The target, a DUF2087 domain-containing protein from Schistocephalus solidus, posed a problem of mixed chemistry. Its largely helical binding site interspersed arginines and lysines with acidic and hydrophobic side chains, all of which an antibody Fv had to accommodate at once. All structures and binding effects described here were computed rather than measured, and they may be mistaken.

Target sequence: MPWVARAALKSRRQHAGKSVVDFQRHLRVLAWQAYPNESLTELEVRILEKFVDGISRPEIRRQFLRDFPSSRKVALDIARREEAIYTACPLVQVSFPSSFGCH

Starting Fv: VH: QVQLQETGGGLVQPGGSMKISCVTSGFTSSNYDYSWVRQSPGKGLEWVAEILDENDLGTTYYAPSVKGRFTVSRDDSQNMVYLQMNNLRAEDTGIYYCAQSSGYKTFFDYWGQGTTVTVSS VL: DIVLTQTPLTLPVSPGQRATISCRASQSLLGGNGGYLNWYQQKPGQPPKLLVHAASKLASGVPARFSGSGSGTDFTLTIHPVEPEDFATYYCQQFYAERYTFGGGTKLEIK

The two are predicted to dock like this:
């Protein structure tokens, strides 16, 4: 039922422990189920908007709000690179002072 | 018009390695994902690995039974998908199919004929 | 992983009869998950062929005698009337959490 998929897509956010790639994979599936008669171009717009809206890391979201990505591929590439930085530098996750040299 | 053809199967000893290939033809441009699906009399159909299209940065996924041992890759300029299989076990024996999903679907539209991998001492 | 259980394992029928094949999921495919259930036909020596996607949508070129239905945990594939070319093995398949799983198969045999 498309209405069920539309509700799921509307509420879908990146959950704790889910990578940005896996989050976008799921958005891709939900978008197609929610709007099976739309073109891939239209679906790409919906997926990009939901990706930006639902991404969990606030620093990535602020970057997108300031400079909205031109495509889903660009958004995903930026988010994956930023996510790798936070994985490689766990001290950012514990809110240490910015003078700490991680980054 | 879409045709998938697997090659590279054969006999290999346990602990050995093998690389199988899939020729993908009939495409002009693509948002295609590819999977390897294997089949054996004891296990039926089992999804093994997936590689997503360029818009998803060629992201890969693996079944738990093969993760760490198998690597899927693609070369769109050559119309090829590959599966590198390392540390092979008897339970990896089967027919390996290359399967394509188009758009953002979660099913396999097109399948190759399969190539047989036999892991036996 | 979601386990798909198909029944019966073997289904003897005569041409012209109705065949009903069941697929049960180990957890509910509610919400958008109903669109994840698919059916394939496989004849000996051939790869699987897509028959039904999104539980009930026929793939291109599939005859109207095939129909899929169900939601949640219980799904069926119906063939009516069974034709001689329909004797094959049928598999259900789902996608969840970036993984695909298949049912064990149902072999449709001539009675």

Residues are numbered sequentially along each chain. The prefixes H: and L: mark the binder's heavy and light chains, and unprefixed residues belong to the target.

## Round 1: H:L52P

For binding to the target, H:L52P was predicted to be severely detrimental. H:Leu52, in CDR-H2, had rested against Arg25, whereas the proline variant could not be placed reliably. Proline constrains the backbone and lacks leucine's reach, either of which might have mattered.

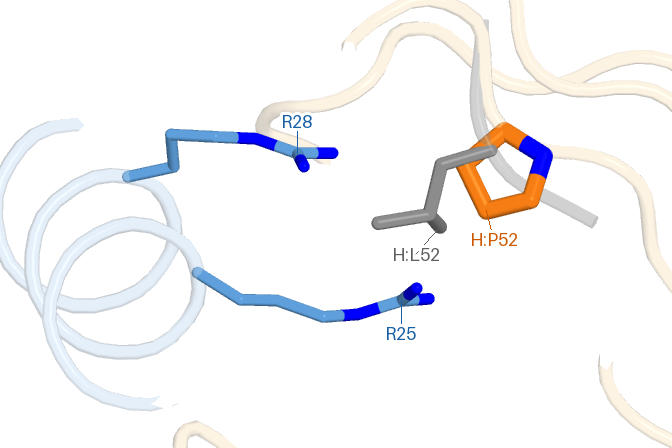
H:L52P is shown near Arg25 and Arg28, with the old side chain gray, the new one orange and target residues blue. Each close-up shows one of several predicted models, with close polar atoms joined by dashes; some don't hold up in repeat predictions, and the text doesn't count them.

## Round 2: H:L52I

In the model, H:L52I seemed to diminish affinity sharply. The leucine contact with Arg25 again gave way to an uncertain complex. Isoleucine matches leucine in size but branches at the β-carbon, suggesting that shape mattered beyond hydrophobicity.

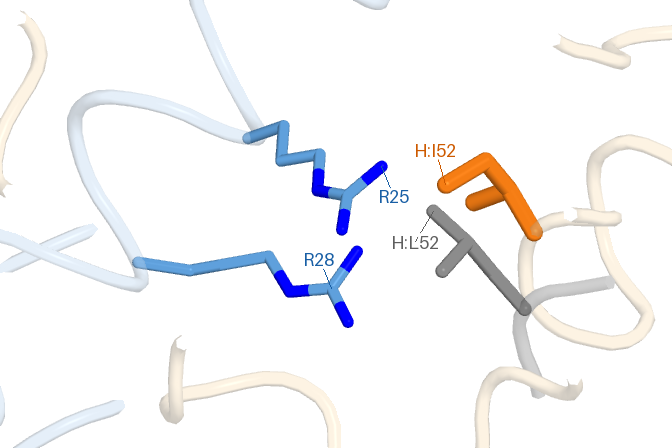
H:L52I is shown beside Arg25 and Arg28.

## Round 3: L:G31D

The L:G31D variant was expected to bind more strongly than the starting design, and it became the best design so far. In CDR-L1, the glycine had grazed Val4, while the aspartate found no persistent partner. These contacts did not explain the gain.

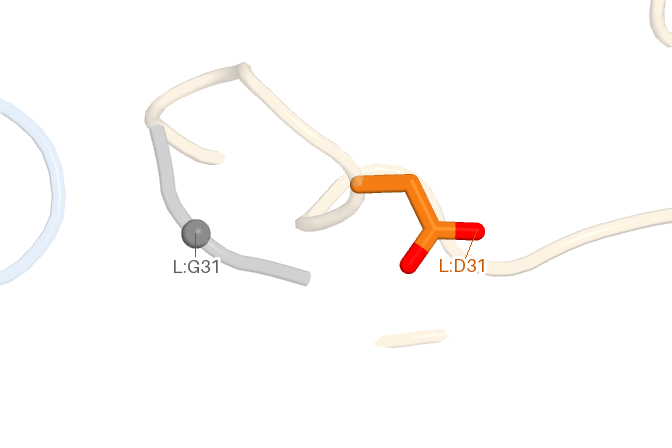
L:G31D is shown with the old binder laid onto the new pose and no target residue close enough to draw.

## Round 4: H:N55D

H:N55D was computed to be highly detrimental to binding. The CDR-H2 asparagine had lightly touched Arg72, Lys73 and Leu76; with aspartate, no dependable pose emerged. Although an acid might seem suited to those basic partners, this loop already carried H:Asp53, H:Glu54 and H:Asp56, and further charge may have disturbed it.

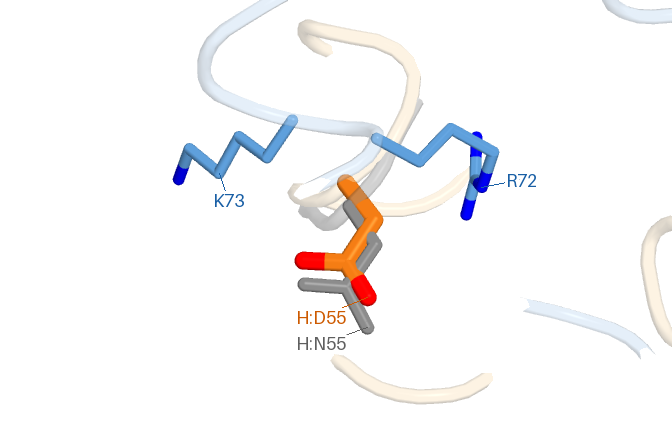
H:N55D is shown near Arg72 and Lys73.

## Round 5: H:L52V

H:L52V appeared to lower the predicted affinity, and was discarded. Valine only skimmed Arg25 and Arg28, where leucine had packed against Arg25. Shorter reach could account for this, though not for why valine fared less badly than isoleucine.

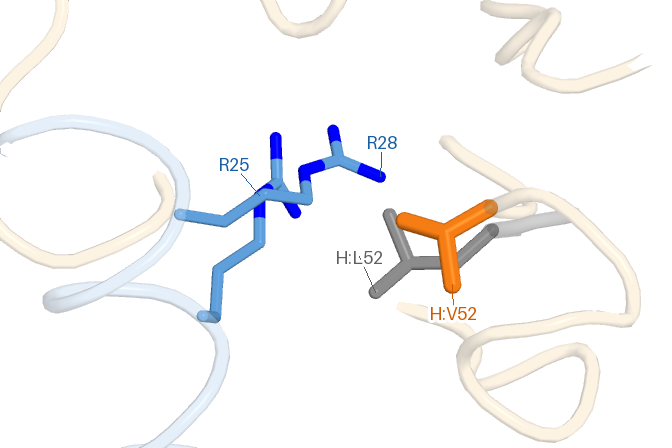
H:L52V is shown with Arg25 and Arg28.

## Round 6: H:D33N

The H:D33N variant was predicted to bind on par with the best design so far, and was not adopted. This CDR-H1 substitution exchanged a salt bridge to Arg28 for a faint contact with Arg25. H:Asp56 also stopped packing against Arg28, but H:Tyr61 gained packing with Asp22 and L:His53 with Trp32. The salt bridge was apparently dispensable, perhaps because these gains offset it.

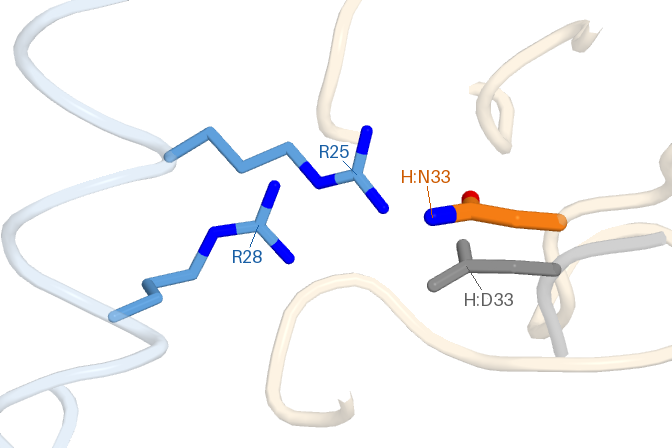
H:D33N is shown alongside Arg25 and Arg28.

## Round 7: L:G35E

For modelled binding, L:G35E was very detrimental. The CDR-L1 glycine had brushed Gln33; glutamate instead lay against Met1, and the backbone hydrogen bond from L:Gly32 to His26 disappeared. Glycine permits backbone angles that other residues resist, so the substitution may have distorted the loop.

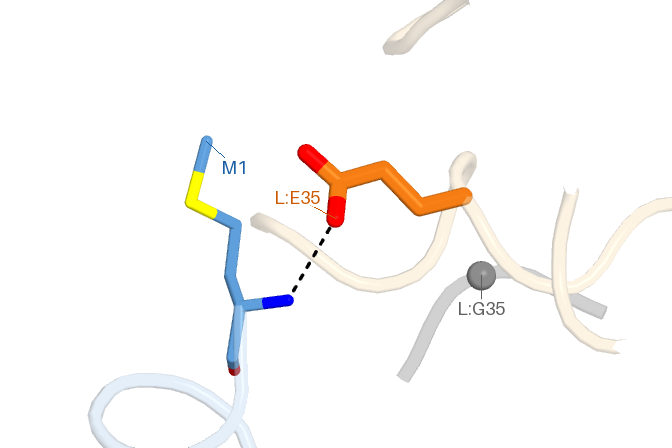
L:G35E is shown near Met1, with the old binder superimposed on the new pose.

## Round 8: L:E98N

L:E98N seemed to enhance the computed affinity, and was carried forward. In CDR-L3, the glutamate had formed a salt bridge with Lys18 but also pressed against the like-charged Asp22. Asparagine made only light contact with Asp22 and Arg25. Relief of repulsion plausibly outweighed the lost ion pair.

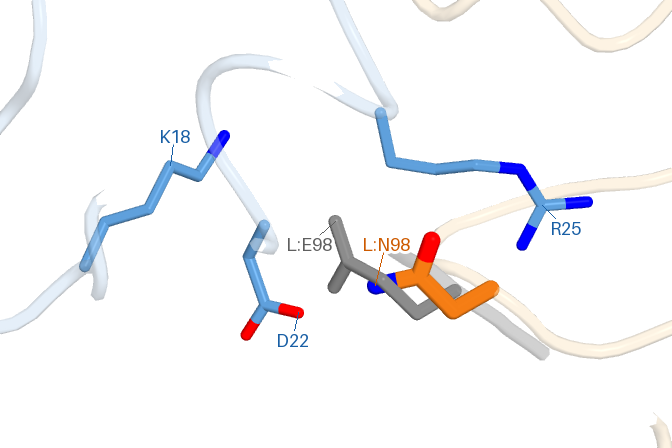
L:E98N is shown among Lys18, Asp22 and Arg25.

## Round 9: H:N55P, H:L57Q and H:G103L

The variant combining H:N55P, H:L57Q and H:G103L was expected to bind far more weakly than the best design so far. Previously, H:Asn55 had skirted Arg72, Lys73 and Leu76; H:Leu57 had packed against Lys73, Leu76, Asp77 and Arg80; and the backbone of H:Gly103, in CDR-H3, had hydrogen-bonded to Arg28. No trustworthy pose remained. Altered backbone freedom or lost hydrophobic packing could have contributed, but the effects were inseparable.

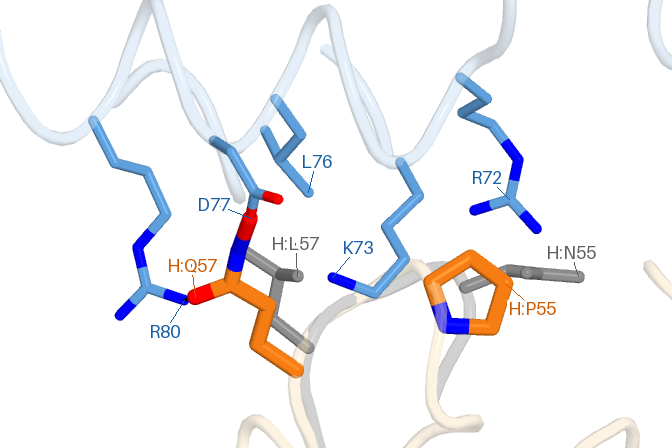
H:L57Q and H:N55P are shown with Arg72, Lys73, Leu76, Asp77 and Arg80.

## Round 10: H:D56S, L:N33D and L:Y36T

Together, H:D56S, L:N33D and L:Y36T were predicted to be beneficial for binding, and all three were kept. H:Asp56 had packed against Arg28 and formed salt bridges with it and Arg72; serine hydrogen-bonded to both and to Gln24. In CDR-L1, the slight contact of L:Asn33 with His26 became a backbone hydrogen bond from aspartate. L:Tyr36 had packed against Met1 and Gln33 and hydrogen-bonded to the Met1 backbone, whereas threonine merely grazed Gln33. The new hydrogen bonds may have helped, but no single substitution could be credited.

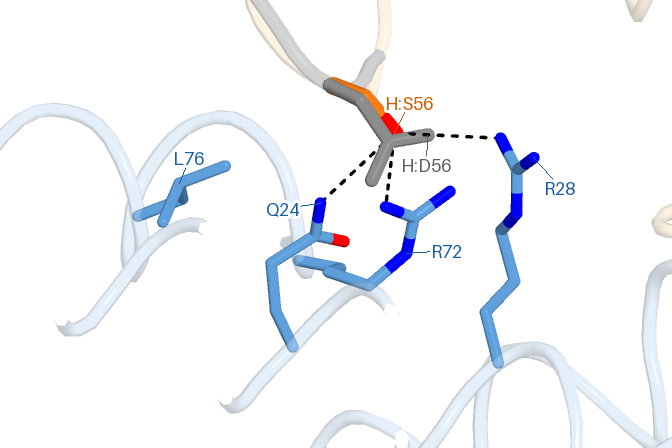
H:D56S is shown with Gln24, Arg28, Arg72 and Leu76.

## Round 11: H:N55S

H:N55S seemed to leave the predicted affinity intact, and was not retained. Serine replaced asparagine's glancing contacts with a hydrogen bond to Arg72, and the H:Gly103 backbone bonded to Arg28. Meanwhile, H:Glu54 lost its packing with Lys73, as did L:His53 with Trp32. Taken with round 4, this suggested that the position tolerated small, neutral polar residues.

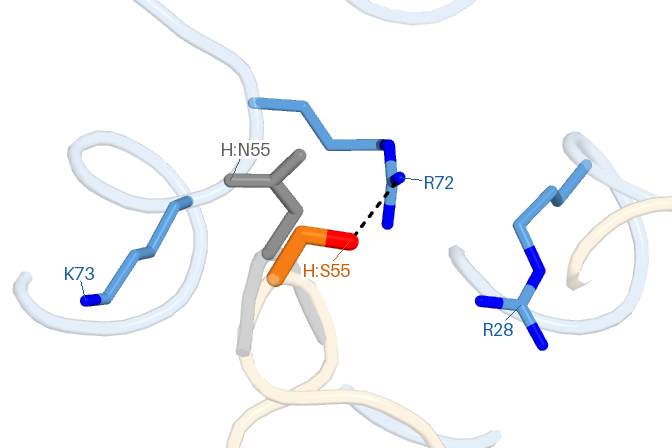
H:N55S is shown near Arg28, Arg72 and Lys73.

## Round 12: H:S56F, H:L57I and H:Y104H

With H:S56F, H:L57I and H:Y104H, the expected binding was weaker than in the best design so far. Phenylalanine traded serine's hydrogen bonds for packing against Val21, Gln24, Arg25, Arg28 and Leu76. Isoleucine kept only Lys73 of leucine's packing partners, adding a backbone hydrogen bond to Arg80.

In CDR-H3, H:Tyr104 had packed against Arg28, Leu40, Leu43, Glu44 and Ile47 and hydrogen-bonded to Glu44. Histidine retained Arg28 and Leu40 but otherwise turned to Trp32, packing and hydrogen-bonding there. H:Glu54 also lost its hold on Lys73. Reduced hydrophobic burial was a plausible cause, though no substitution was tested alone.

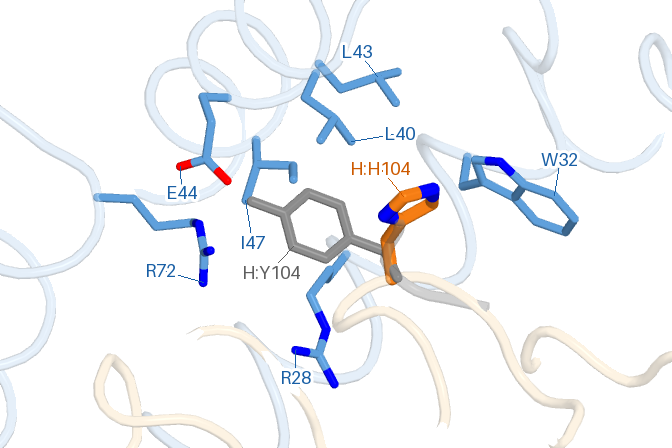
H:Y104H is shown with Arg28, Trp32, Leu40, Leu43, Glu44, Ile47 and Arg72.

## Round 13: H:L57G, L:D31L and L:N98S

The combination of H:L57G, L:D31L and L:N98S was computed to be strongly detrimental to binding. Glycine gave up all of the H:Leu57 packing, leaving a backbone hydrogen bond to Arg80. L:Asp31 had by now settled against Met1, and leucine extended that contact to Val4 and Gln33. L:Asn98 had acquired a hydrogen bond to Arg25, which serine reduced to a light touch. The salt bridge from H:Glu54 to Lys73 and the backbone bond from L:Gly34 to Gln33 also vanished. These losses presumably outweighed the added packing, with individual contributions unresolved.

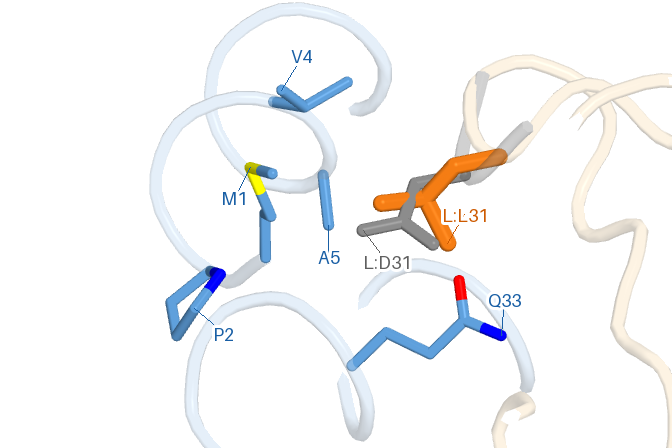
L:D31L is shown with Met1, Pro2, Val4, Ala5 and Gln33.

## Round 14: H:S56W

H:S56W appeared to leave the modelled affinity about unchanged, and was set aside. Tryptophan replaced serine's hydrogen bonds with packing against Gln24, Arg25, Arg28, Ile47 and Arg72, while H:Tyr61 gained contact with Arg25. However, the salt bridges from H:Asp53 to Arg28 and H:Glu54 to Lys73 were lost. There was evidently room for a large ring, whose packing may have just repaid the lost polar interactions.

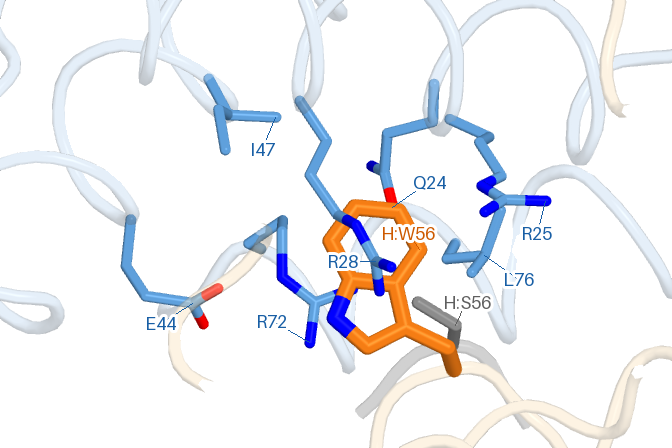
H:S56W is shown amid Gln24, Arg25, Arg28, Glu44, Ile47, Arg72 and Leu76.

## Round 15: H:L52Y, H:Y104Q and L:G32W

The variant carrying H:L52Y, H:Y104Q and L:G32W was predicted to bind much more weakly than the best design so far. The original residues had supplied, respectively, packing against Arg25, an aromatic ring in the patch around Leu43, and a backbone hydrogen bond to Arg12. The new complex was too uncertain to interpret, and any of the substitutions could have been responsible.

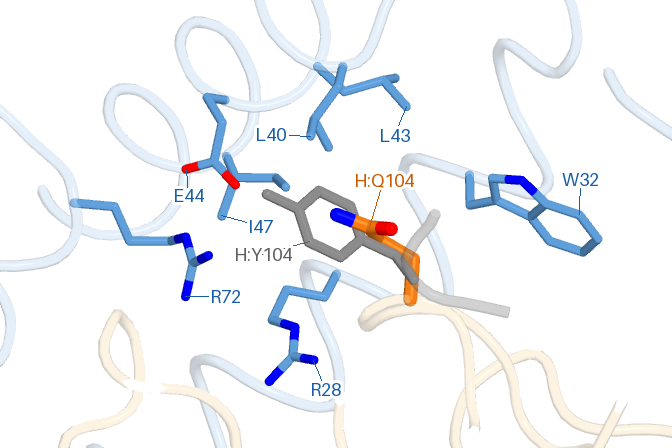
H:Y104Q is shown with Arg28, Trp32, Leu40, Leu43, Glu44, Ile47 and Arg72.

## What the predictions favored

The best design overall came from round 10 and carried H:D56S, L:G31D, L:N33D, L:Y36T and L:E98N. Its interface was modelled with confidence, and its predicted binding was far stronger than at the start.

Final Fv: VH: QVQLQETGGGLVQPGGSMKISCVTSGFTSSNYDYSWVRQSPGKGLEWVAEILDENSLGTTYYAPSVKGRFTVSRDDSQNMVYLQMNNLRAEDTGIYYCAQSSGYKTFFDYWGQGTTVTVSS VL: DIVLTQTPLTLPVSPGQRATISCRASQSLLDGDGGTLNWYQQKPGQPPKLLVHAASKLASGVPARFSGSGSGTDFTLTIHPVEPEDFATYYCQQFYANRYTFGGGTKLEIK

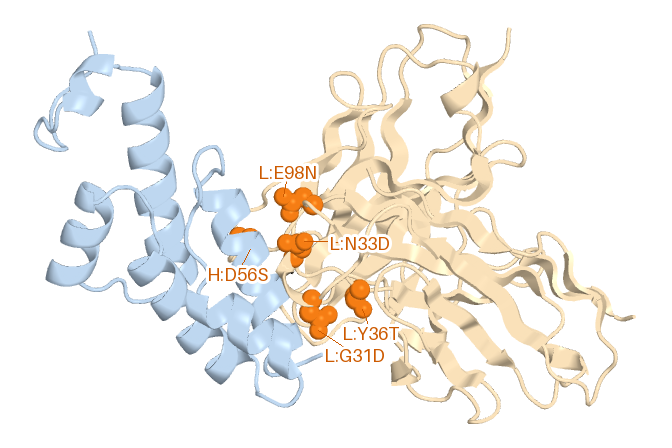
The final complex is shown with the target pale blue, the binder pale orange and the side chains that differ from the start as orange spheres.

The predictions favored a binder that surrounded Arg25 with H:Glu50, H:Leu52, L:Phe95, L:Asn98 and L:Tyr100, combining charge, packing and hydrogen bonds. Arg28 was met by H:Asp33, H:Asp53 and H:Ser56, although not every partner needed to be acidic. H:Tyr104 covered Leu40, Leu43 and Ile47, H:Leu57 lay against Leu76, and H:Phe107 met Trp32. The tyrosine and leucine seemed worth preserving, though they were replaced only in combinations.

The clearest preferences were for leucine at H:52, a small neutral polar residue at H:55, aspartate over glycine at L:31 and uncharged asparagine at L:98, beside Asp22. H:56 accepted either serine or tryptophan. The predictions argued against proline or β-branching at H:52, aspartate at H:55 and glutamate at L:35 or L:98, so the site's many basic residues did not justify adding acids indiscriminately.